A methionine on a loop of the 10 kDa chaperonin from Caudoviricetes was the most distinctive residue of this binding site, its flexible, nonpolar side chain surrounded by aromatic rings from the binder, an antibody Fv.

Target sequence: MQTYIANPVRVSATRIVDVGMTAEESPSGRMVTPLALEDGTNFVADSGMTARYFPQAGDYLVIQEDGYQYLNPREVFERKYRLLVLTDADALADLKGEPRPDNPTS

Starting antibody: VH: QVQLVQSGAEVKKPGASVKVSCKASGYTFTDYYINWMRQAPGQGLEWMGWIKVKFGPKKYADKFQGRVTFTLDTSISTAYMELSRLRSDDTAVYYCARFDDKPQAFDYWGQGTLVTVSS VL: DVVMTQSPLSLPVTLGQPASISCRSSQSLDNSPYPTSLHWYLQKPGQSPQLLIYKISNRFSGVPDRFSGSGSGTDFTLKISRVEAEDVGVYYCMQFTISSLTFGQGTKLEIK

Structure prediction before any mutation:
């Protein structure tokens, strides 16, 4: 057994504000769990997305750069990810074609 | 046959709590949601929230948030609703009902539990 | 919250005559990821509610074919083609969405 470490990745994520009861989707007939998202849109989770755990308000919908989508418990997501904030210094470095400066540690 | 049997009537004073039980039989308890409703005397039905028996997630109607708690004992196929800080306007018949995801409706209801809150 | 408004609230009917109950929602029920989740329940005197019609027009098991449901959008109707004595009680429409599960106020059907 060998030890590996993951490369840093960016994800898009939005918070789930409400969770509907699991029921049949129309017209497909498949079992889905509708989610109300903080950005004001709805998302329909299929049975595979809810097989391991059932989401609750405060959890996250996560979308990887390749388009893969999954649900993540609030504490797990917030321990693993932080909000990416671009500073004025970052923007200035980009304009000059220079490396971005390090952000202060949080 | 599917059956939901609730605990008996209760009389409480204002400020107390009440815990109503709902025992399920005739189906796989963990496959369904349990919803709770109430009906004040001479009035209509009011939804209180749901609990998904598998994994235990819950949603409370906004009106009851902070006063109601749903719990489960899956070893005896029983759901519970506890309402705290009772007021006289909490006097009602309380119902549990099974949510069936195919009709997306409450196909079986408990017999109801009268909770009377009076001083 | 989605508000469900029933009319009439009181419905006296002669035995054997038709009856019609209206349910109107404050928002369209068509755009849910669910099939339109508009249901009808009957609460007979002294009993728990029982499911009659689910998803607008589907009769639940054991419900006589004199009961029918129809509608779309915000307007829904329960019809009883010929009222029988056993049909006495309060009829409730119900809807649910992601964030909301609400009942109408009820329609009390009585034999005059």
């Amino acid at each position: 057994m060998q030890t590996y470490i993951a490369n840093p990745v960016r994800v898009s994520a939005t918070r789930i504000v409400d969770v509907g009861m699991t029921a049949e989707e129309s017209p497909s007939g498949r079992m889905v769990t509708p989610l109300a998202l903080e950005d004001g849109t709805n998302f329909v989770a299929d049975s595979g997305m809810t097989a391991r755990y059932f989401p609750q308000a405060g959890d996250y919908l996560v979308i990887q750069e390749d388009g893969y989508q999954y649900l993540n418990p609030r504490e797990v997501f917030e321990r693993k990810y932080r909000l990416l904030v671009l500073t004025d210094a970052d923007a200035l470095a980009d304009l000059k074609g220079e490396p971005r400066p390090d952000n202060p540690t949080s | 046959q599917v059956q939901l049997v609730q605990s008996g009537a209760e009389v409480k004073k204002p400020g107390a709590s009440v815990k109503v039980s709902c025992k399920a039989s005739g189906y796989t308890f963990t496959d369904y949601y349990i919803n709770w409703m109430r009906q004040a005397p001479g009035q209509g039905l009011e939804w209180m929230g749901w609990i998904k028996v598998k994994f235990g997630p819950k949603k409370y109607a906004d009106k009851f948030q902070g006063r109601v708690t749903f719990t489960l004992d899956t070893s005896i196929s029983t759901a519970y609703m506890e309402l705290s800080r009772l007021r006289s306007d909490d006097t009602a018949v309380y119902y549990c009902a099974r949510f069936d995801d195919k009709p997306q409706a409450f196909d079986y209801w408990g017999q109801g539990t009268l909770v009377t809150v009076s001083s | 919250d989605v508000v469900m408004t029933q009319s009439p609230l009181s419905l006296p009917v002669t035995l054997g005559q038709p009856a019609s109950i209206s349910c109107r929602s404050s928002q369209s029920l068509d755009n849910s990821p669910y099939p339109t989740s508009l249901h009808w329940y009957l609460q007979k005197p002294g009993q728990s509610p029982q499911l009659l019609i689910y998803k607008i027009s589907n009769r639940f098991s054991g419900v006589p074919d004199r009961f029918s449901g129809s509608g779309s959008g915000t307007d829904f109707t329960l019809k009883i083609s010929r009222v029988e004595a056993e049909d006495v009680g309060v009829y409730y429409c119900m809807q649910f969405t992601i964030s909301s599960l609400t009942f109408g106020q009820g329609t009390k059907l009585e034999i005059k």

All structures and binding changes described here came from computation, and none was measured. Antibody residues carry the prefix H: for the heavy chain or L: for the light, and target residues, such as that methionine, M21, carry none. Numbering is sequential along each chain. Each trial made one mutation in the reference, meaning the best design so far, beginning with the starting antibody.

## Trial 1: H:Y33G

H:Y33, in CDR-H1, lay against M21 and T22 and hydrogen-bonded to both the backbone and the side chain of T22. What happened to predicted binding with H:Y33G was that it fell steeply, and the reference stood. The variant could not be placed reliably on the target. Glycine has neither a ring for packing nor a hydroxyl for hydrogen bonding, so the antibody probably lost much of its hold on this loop.

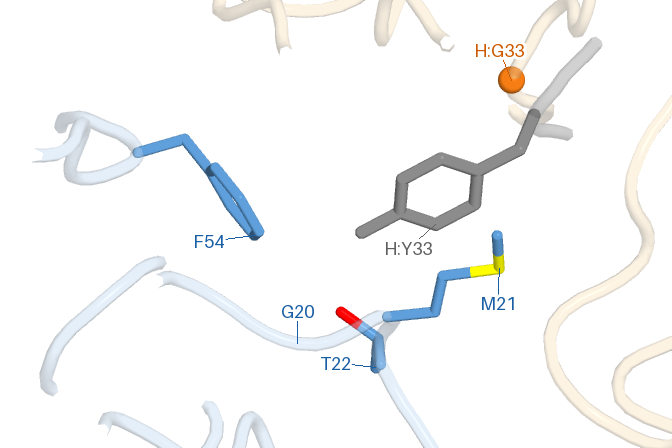
H:Y33G beside target G20, M21, T22 and F54, with the old side chain in gray, the new residue in orange and the target in blue. Dashes in these pictures mark polar contacts in a single prediction; the description keeps to bonds found in a majority of the models.

## Trial 2: H:F99N

H:F99N put a small polar amide in place of a CDR-H3 ring that rested on M21. The variant brought no predicted gain or loss and was not kept. The asparagine still contacted M21, and L:P33 picked up a contact with E25. Touching the methionine from this position apparently did not require an aromatic ring.

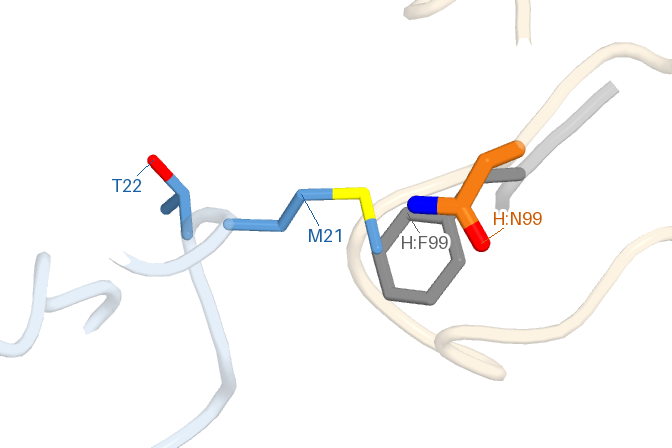
H:F99N with target M21 and T22.

## Trial 3: H:K52Y

H:K52, in CDR-H2, leaned on F54, and H:K52Y exchanged its charged chain for a neutral aromatic one. Relative to the reference, modelled binding improved, and the mutation was carried forward. The tyrosine also met F54, while nearby H:F55 lost its contacts with R52 and Y53. The contacts alone did not explain the gain, but removing a charge beside a nonpolar ring may have helped.

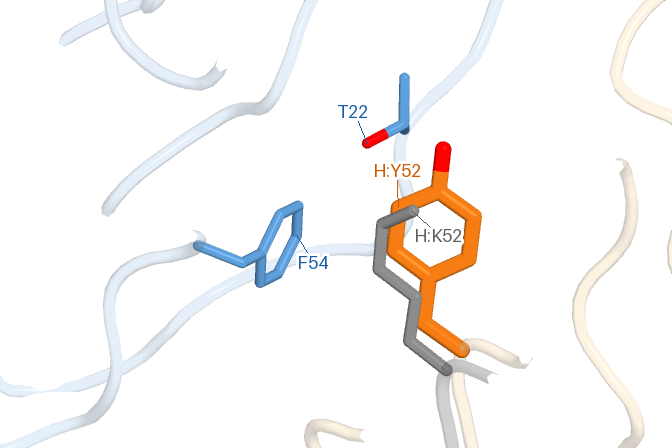
H:K52Y with target T22 and F54.

## Trial 4: H:P57N

H:P57N replaced a CDR-H2 proline that also sat against F54. By the model's account, it likely enhanced binding, and it joined H:K52Y in the reference. The asparagine kept the F54 contact and added hydrogen bonds to the backbone of F54 and P55. In CDR-H3, H:D101 gained a backbone-to-backbone hydrogen bond with E24, and H:K102 came against the same residue. A plausible reason for the gain was that an amide can pair with exposed backbone groups, which a proline ring cannot do.

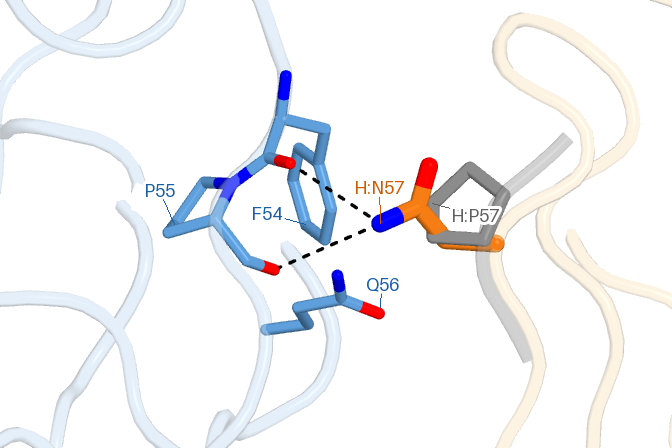
H:P57N with target F54, P55 and Q56.

## Trial 5: H:Y33G

H:Y33G was applied to the updated reference, where the tyrosine still packed against M21 and T22 and hydrogen-bonded to T22. Computed binding went far down, and the mutation was discarded. Again no dependable arrangement of the complex emerged, suggesting that the changes in CDR-H2 could not make up for the missing tyrosine.

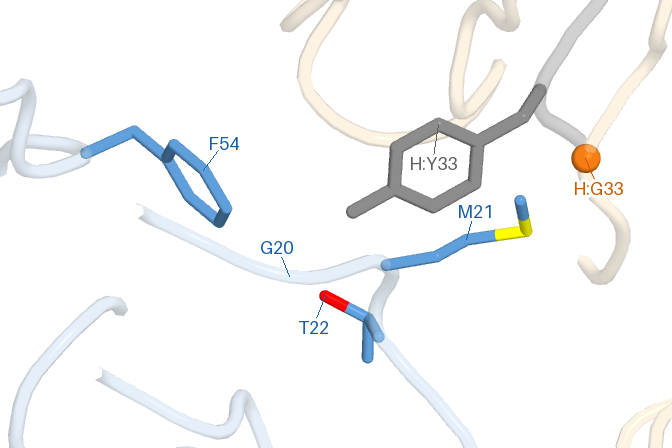
H:Y33G with target G20, M21, T22 and F54.

## Trial 6: H:Y52N

H:Y52N shrank the CDR-H2 tyrosine lying against F54 to a short, neutral amide. This variant was predicted to bind better and became the reference, now carrying H:N52 and H:N57. The new side chain only grazed F54, and H:K102 stopped packing against E24, so added contact was not the explanation. Perhaps a small, uncharged residue left its neighbors more room to settle around F54.

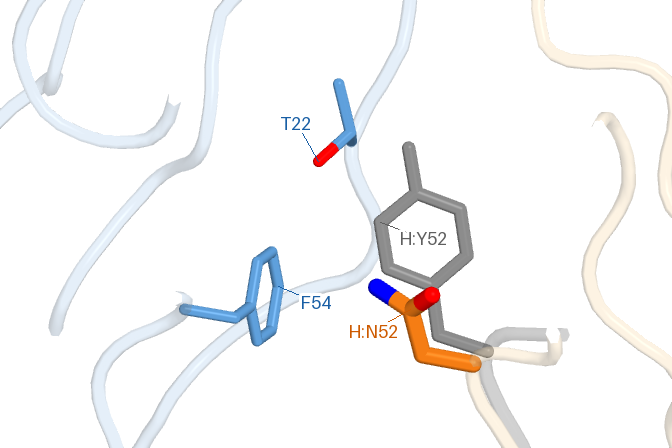
H:Y52N with target T22 and F54.

## Trial 7: L:L101V

L:L101, in CDR-L3, only brushed M21, and L:L101V shortened it while keeping it nonpolar. Relative to the reference, predicted binding remained about the same, so leucine stayed. Valine was similarly peripheral to M21, and H:K59 gained a hydrogen bond to the V19 backbone without evident benefit. Either side chain probably contributed little to the interface.

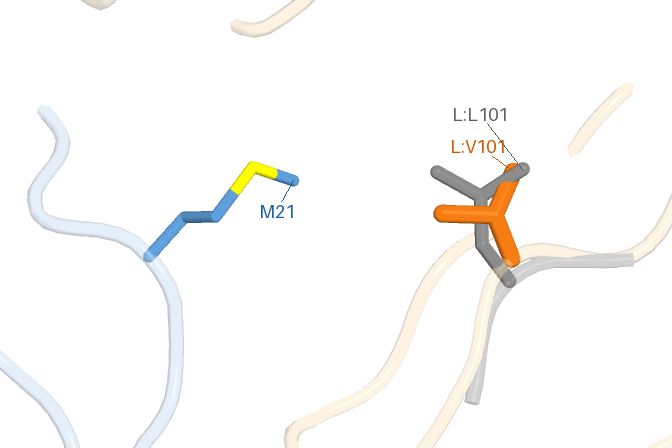
L:L101V with target M21.

## Trial 8: H:Y33K

H:Y33K placed a long, positively charged side chain where the CDR-H1 tyrosine covered M21 and hydrogen-bonded to T22. According to the model, it likely diminished binding severely, and the tyrosine was retained. No trustworthy bound structure was obtained. Lysine has length and can donate hydrogen bonds, yet it fared poorly just as glycine had, which pointed to a need for the flat ring, its hydroxyl or both.

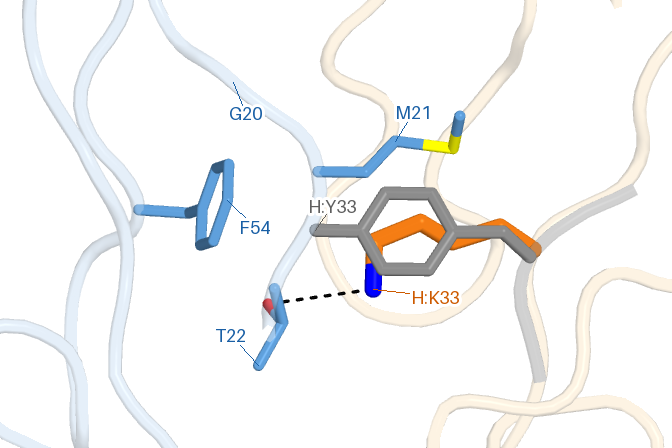
H:Y33K with target G20, M21, T22 and F54.

## Trial 9: L:I98F

L:I98, in CDR-L3, nestled against the target's strands at D18, V19, P34, L35 and A36. With the larger, aromatic side chain of L:I98F, predicted binding went down, and the reference was unchanged. The ring kept P34, L35 and A36 and reached N42, but gave up D18 and V19. Elsewhere, H:N35 gained contact with M21 and L:P33 with V44, while H:D101 lost its backbone bond to E24. Shape seemed to matter here in addition to nonpolar character.

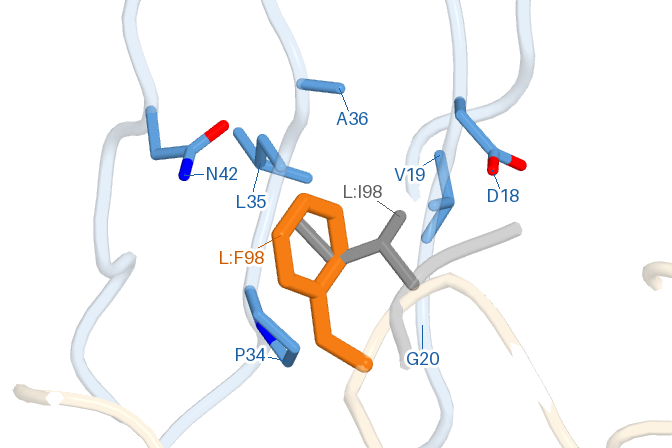
L:I98F with target D18, V19, P34, L35, A36 and N42.

## Trial 10: H:N52E

H:N52E introduced a longer, negatively charged side chain where the CDR-H2 asparagine skimmed F54. The variant was dropped, with much weaker computed binding. Glutamate found no stable partner on the target. H:F55 lost Y53 and F54, and H:N57 lost its bond to the F54 backbone, although L:S99 gained a hydrogen bond to D18. An unpaired charge, costly to remove from water, may have unsettled the surrounding loop.

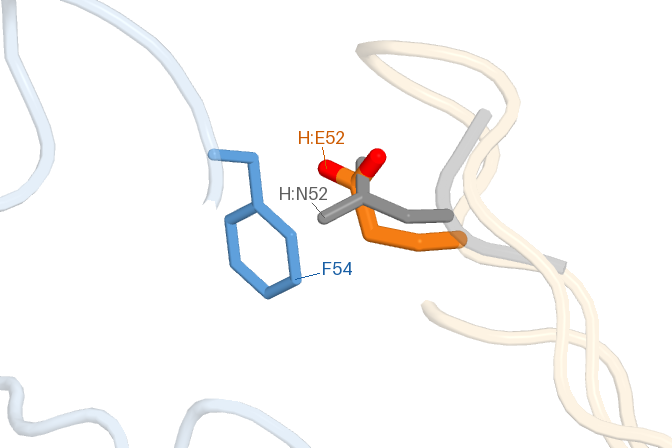
H:N52E with target F54.

## Trial 11: H:N35V

H:N35, in CDR-H1, made only glancing contact with M21, and H:N35V turned it into a branched, nonpolar residue. Against the reference, modelled binding deteriorated, so the mutation was left behind. Valine touched M21 just as lightly, and the contacts offered no explanation. The amide might have helped to organize the antibody's own side chains around the methionine.

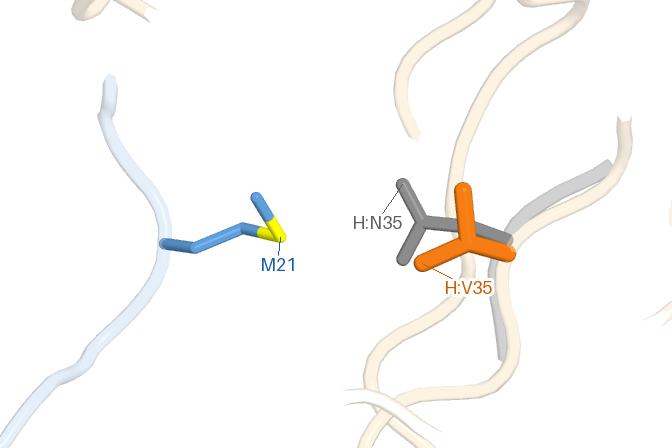
H:N35V with target M21.

## Trial 12: H:N57D

H:N57 packed against F54 and hydrogen-bonded to its backbone. H:N57D preserved the shape of this CDR-H2 residue but made its amide a carboxylate. The prediction was that binding likely weakened greatly, and asparagine stayed. Aspartate still touched F54 but lost the hydrogen bond, while L:Y34 added packing with G20 and M21. Asparagine can donate a hydrogen bond to a backbone carbonyl, whereas charged aspartate and proline cannot, which would explain its advantage over both.

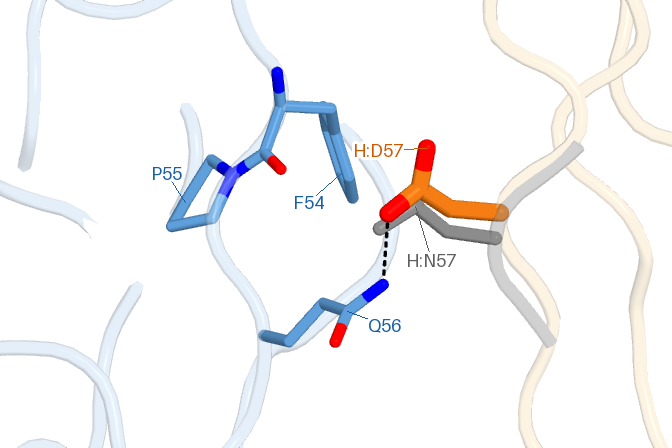
H:N57D with target F54, P55 and Q56.

## Trial 13: L:I98E

L:I98E put an acid in place of the CDR-L3 isoleucine that spanned D18, V19, P34, L35 and A36. What happened to computed binding was a large drop, and the mutation was set aside. Glutamate held P34 and A36 and hydrogen-bonded to N42, but let go of D18, V19 and L35. CDR-L1 gained contacts with E25 and S26, while L:P33 lost P34 and L:Y34 lost its bond to the M21 backbone. A negative charge probably sat badly on a largely nonpolar patch next to the acidic D18.

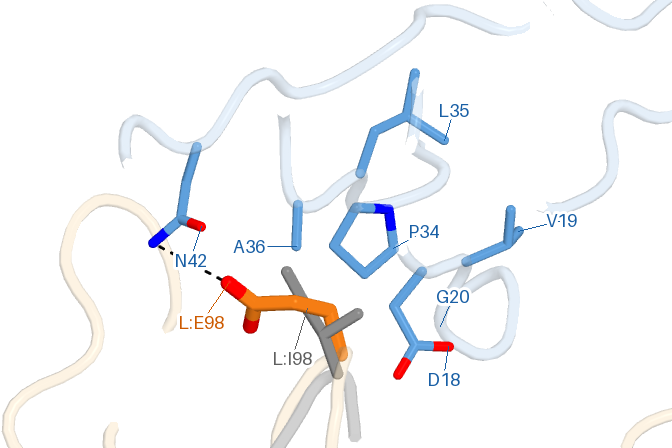
L:I98E with target D18, V19, P34, L35, A36 and N42.

## Trial 14: L:I98Y

L:I98Y offered a ring with a hydroxyl to the same strand surface, where isoleucine reached from D18 and V19 across to P34, L35 and A36. The variant was expected to bind less well and was not adopted. Tyrosine contacted P34, A36 and N42 and hydrogen-bonded to N42, while H:N35 gained contact with M21 and L:P35 with S26. Like phenylalanine and glutamate, it lost D18 and V19, suggesting that reaching N42 was a poor exchange for isoleucine's fit.

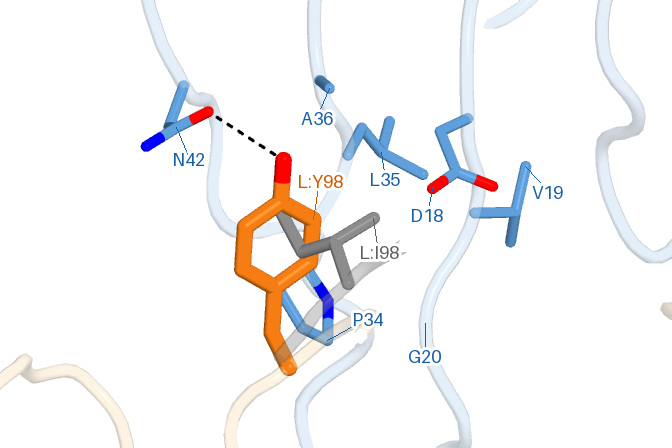
L:I98Y with target D18, V19, P34, L35, A36 and N42.

## Trial 15: H:N52K

H:N52K returned the starting lysine to the CDR-H2 position where asparagine lightly touched F54. Relative to the reference, predicted binding declined, and asparagine remained. Lysine packed against F54 and H:N57 gained a bond to the P55 backbone, but H:F55 lost Y53. Both charged residues tried here had now ranked below asparagine, as had the bulky tyrosine, consistent with a preference for something small and neutral.

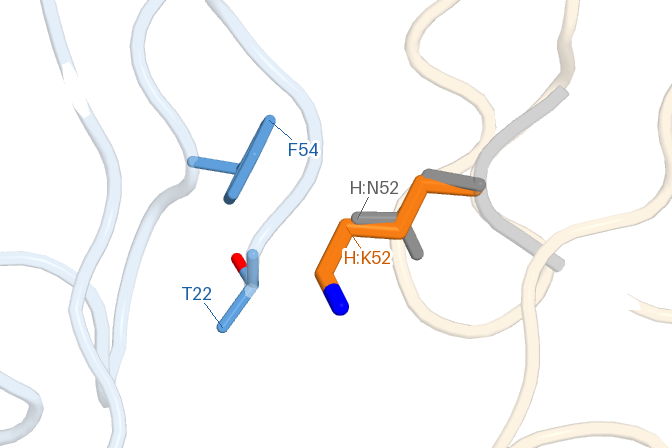
H:N52K with target T22 and F54.

## Trial 16: H:N35T

H:N35T swapped the CDR-H1 amide at the fringe of M21 for a small side chain bearing a hydroxyl. From what the model said, it likely reduced binding, and the reference held. Threonine also scarcely met M21, leaving the cause unclear. Polarity alone did not appear sufficient. Threonine and valine both branch close to the backbone and lack an amide, and either feature could have been responsible.

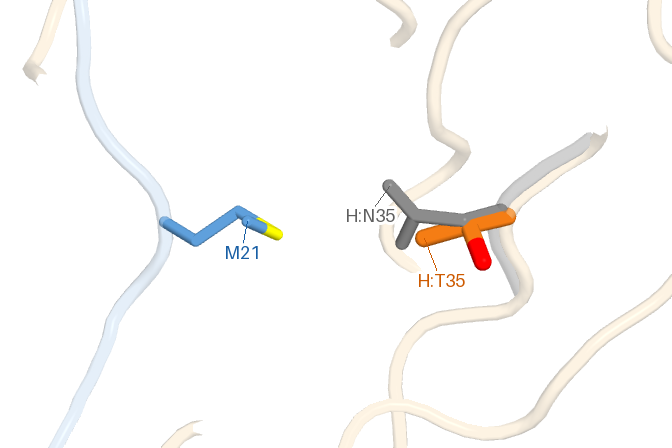
H:N35T with target M21.

## Trial 17: H:W50I

H:W50, in CDR-H2, laid its broad indole ring against M21. With H:W50I, a smaller but still nonpolar replacement, predicted binding went down sharply, and tryptophan was kept. The variant's position on the target was too uncertain for contacts to be read. Methionine packs well against aromatic faces, and isoleucine probably could not supply a comparable surface.

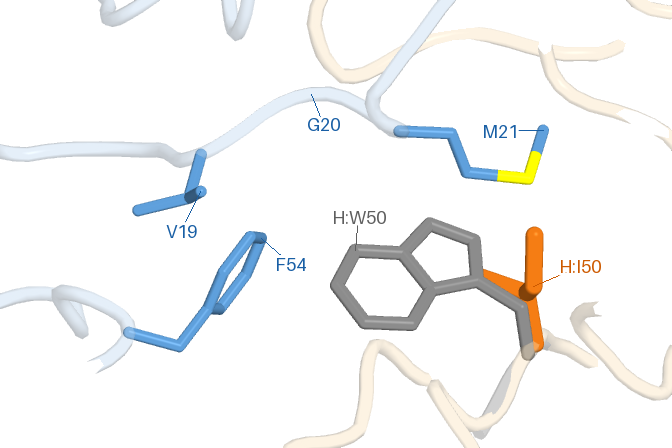
H:W50I laid onto the earlier design's pose, with target V19, G20, M21 and F54.

## Trial 18: H:Y33G

H:Y33G removed the tyrosine's packing with M21 and T22 and its hydrogen bonding to T22, this time in the presence of both H:N52 and H:N57. The variant was modelled as binding far worse and was rejected. It again lacked a reliable bound structure, so the dependence on this tyrosine appeared to hold in every background tried.

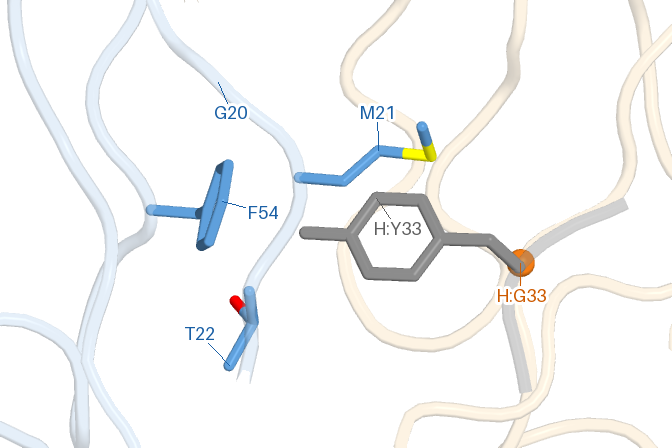
H:Y33G with target G20, M21, T22 and F54.

## The best design and what the predictions favored

The best design of the series was the reference set in trial 6, which differed from the start by H:K52N+H:P57N. It was predicted to bind far better than the starting antibody, and its interface was modelled with confidence.

Final antibody: VH: QVQLVQSGAEVKKPGASVKVSCKASGYTFTDYYINWMRQAPGQGLEWMGWINVKFGNKKYADKFQGRVTFTLDTSISTAYMELSRLRSDDTAVYYCARFDDKPQAFDYWGQGTLVTVSS VL: DVVMTQSPLSLPVTLGQPASISCRSSQSLDNSPYPTSLHWYLQKPGQSPQLLIYKISNRFSGVPDRFSGSGSGTDFTLKISRVEAEDVGVYYCMQFTISSLTFGQGTKLEIK

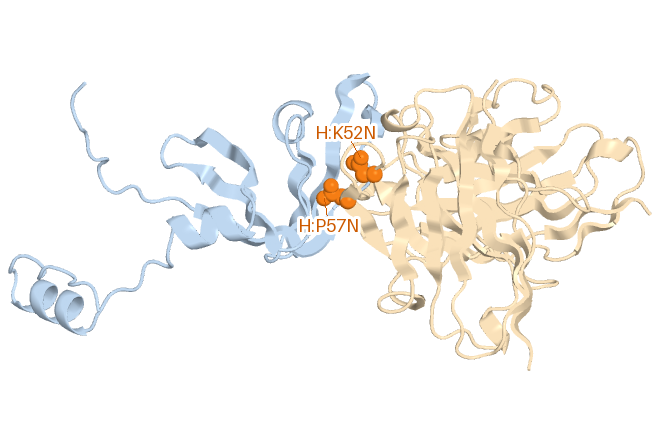
The whole final complex, with the target in pale blue, the antibody in pale orange and the side chains that differ from the start as orange spheres.

Around M21 and T22, the predictions favored tyrosine at H:33, for its packing and hydrogen bonding, and the broad ring of tryptophan at H:50. Not every neighbor of M21 was so demanding, since H:F99N and L:L101V made little difference. Asparagine at H:35 was preferred to valine or threonine despite its slight contact.

Beside F54, they favored neutral amides: a small residue at H:52 and a hydrogen-bond partner for the target's backbone at H:57, with H:F55 lying along R52, Y53 and F54. On the strands, they favored a compact, branched, nonpolar isoleucine at L:98, bridging D18 and V19 to P34, L35 and A36. The final interface also included salt bridges from H:K59 to D18 and from H:K102 to E24, and contacts from L:Y34 and L:F96 to M21, although no trial mutated those positions.

By these predictions, the changes to avoid were stripping the ring from H:33 or H:50, putting a bulky aromatic at L:98, restoring lysine at H:52, and introducing an acid at H:52, H:57 or L:98.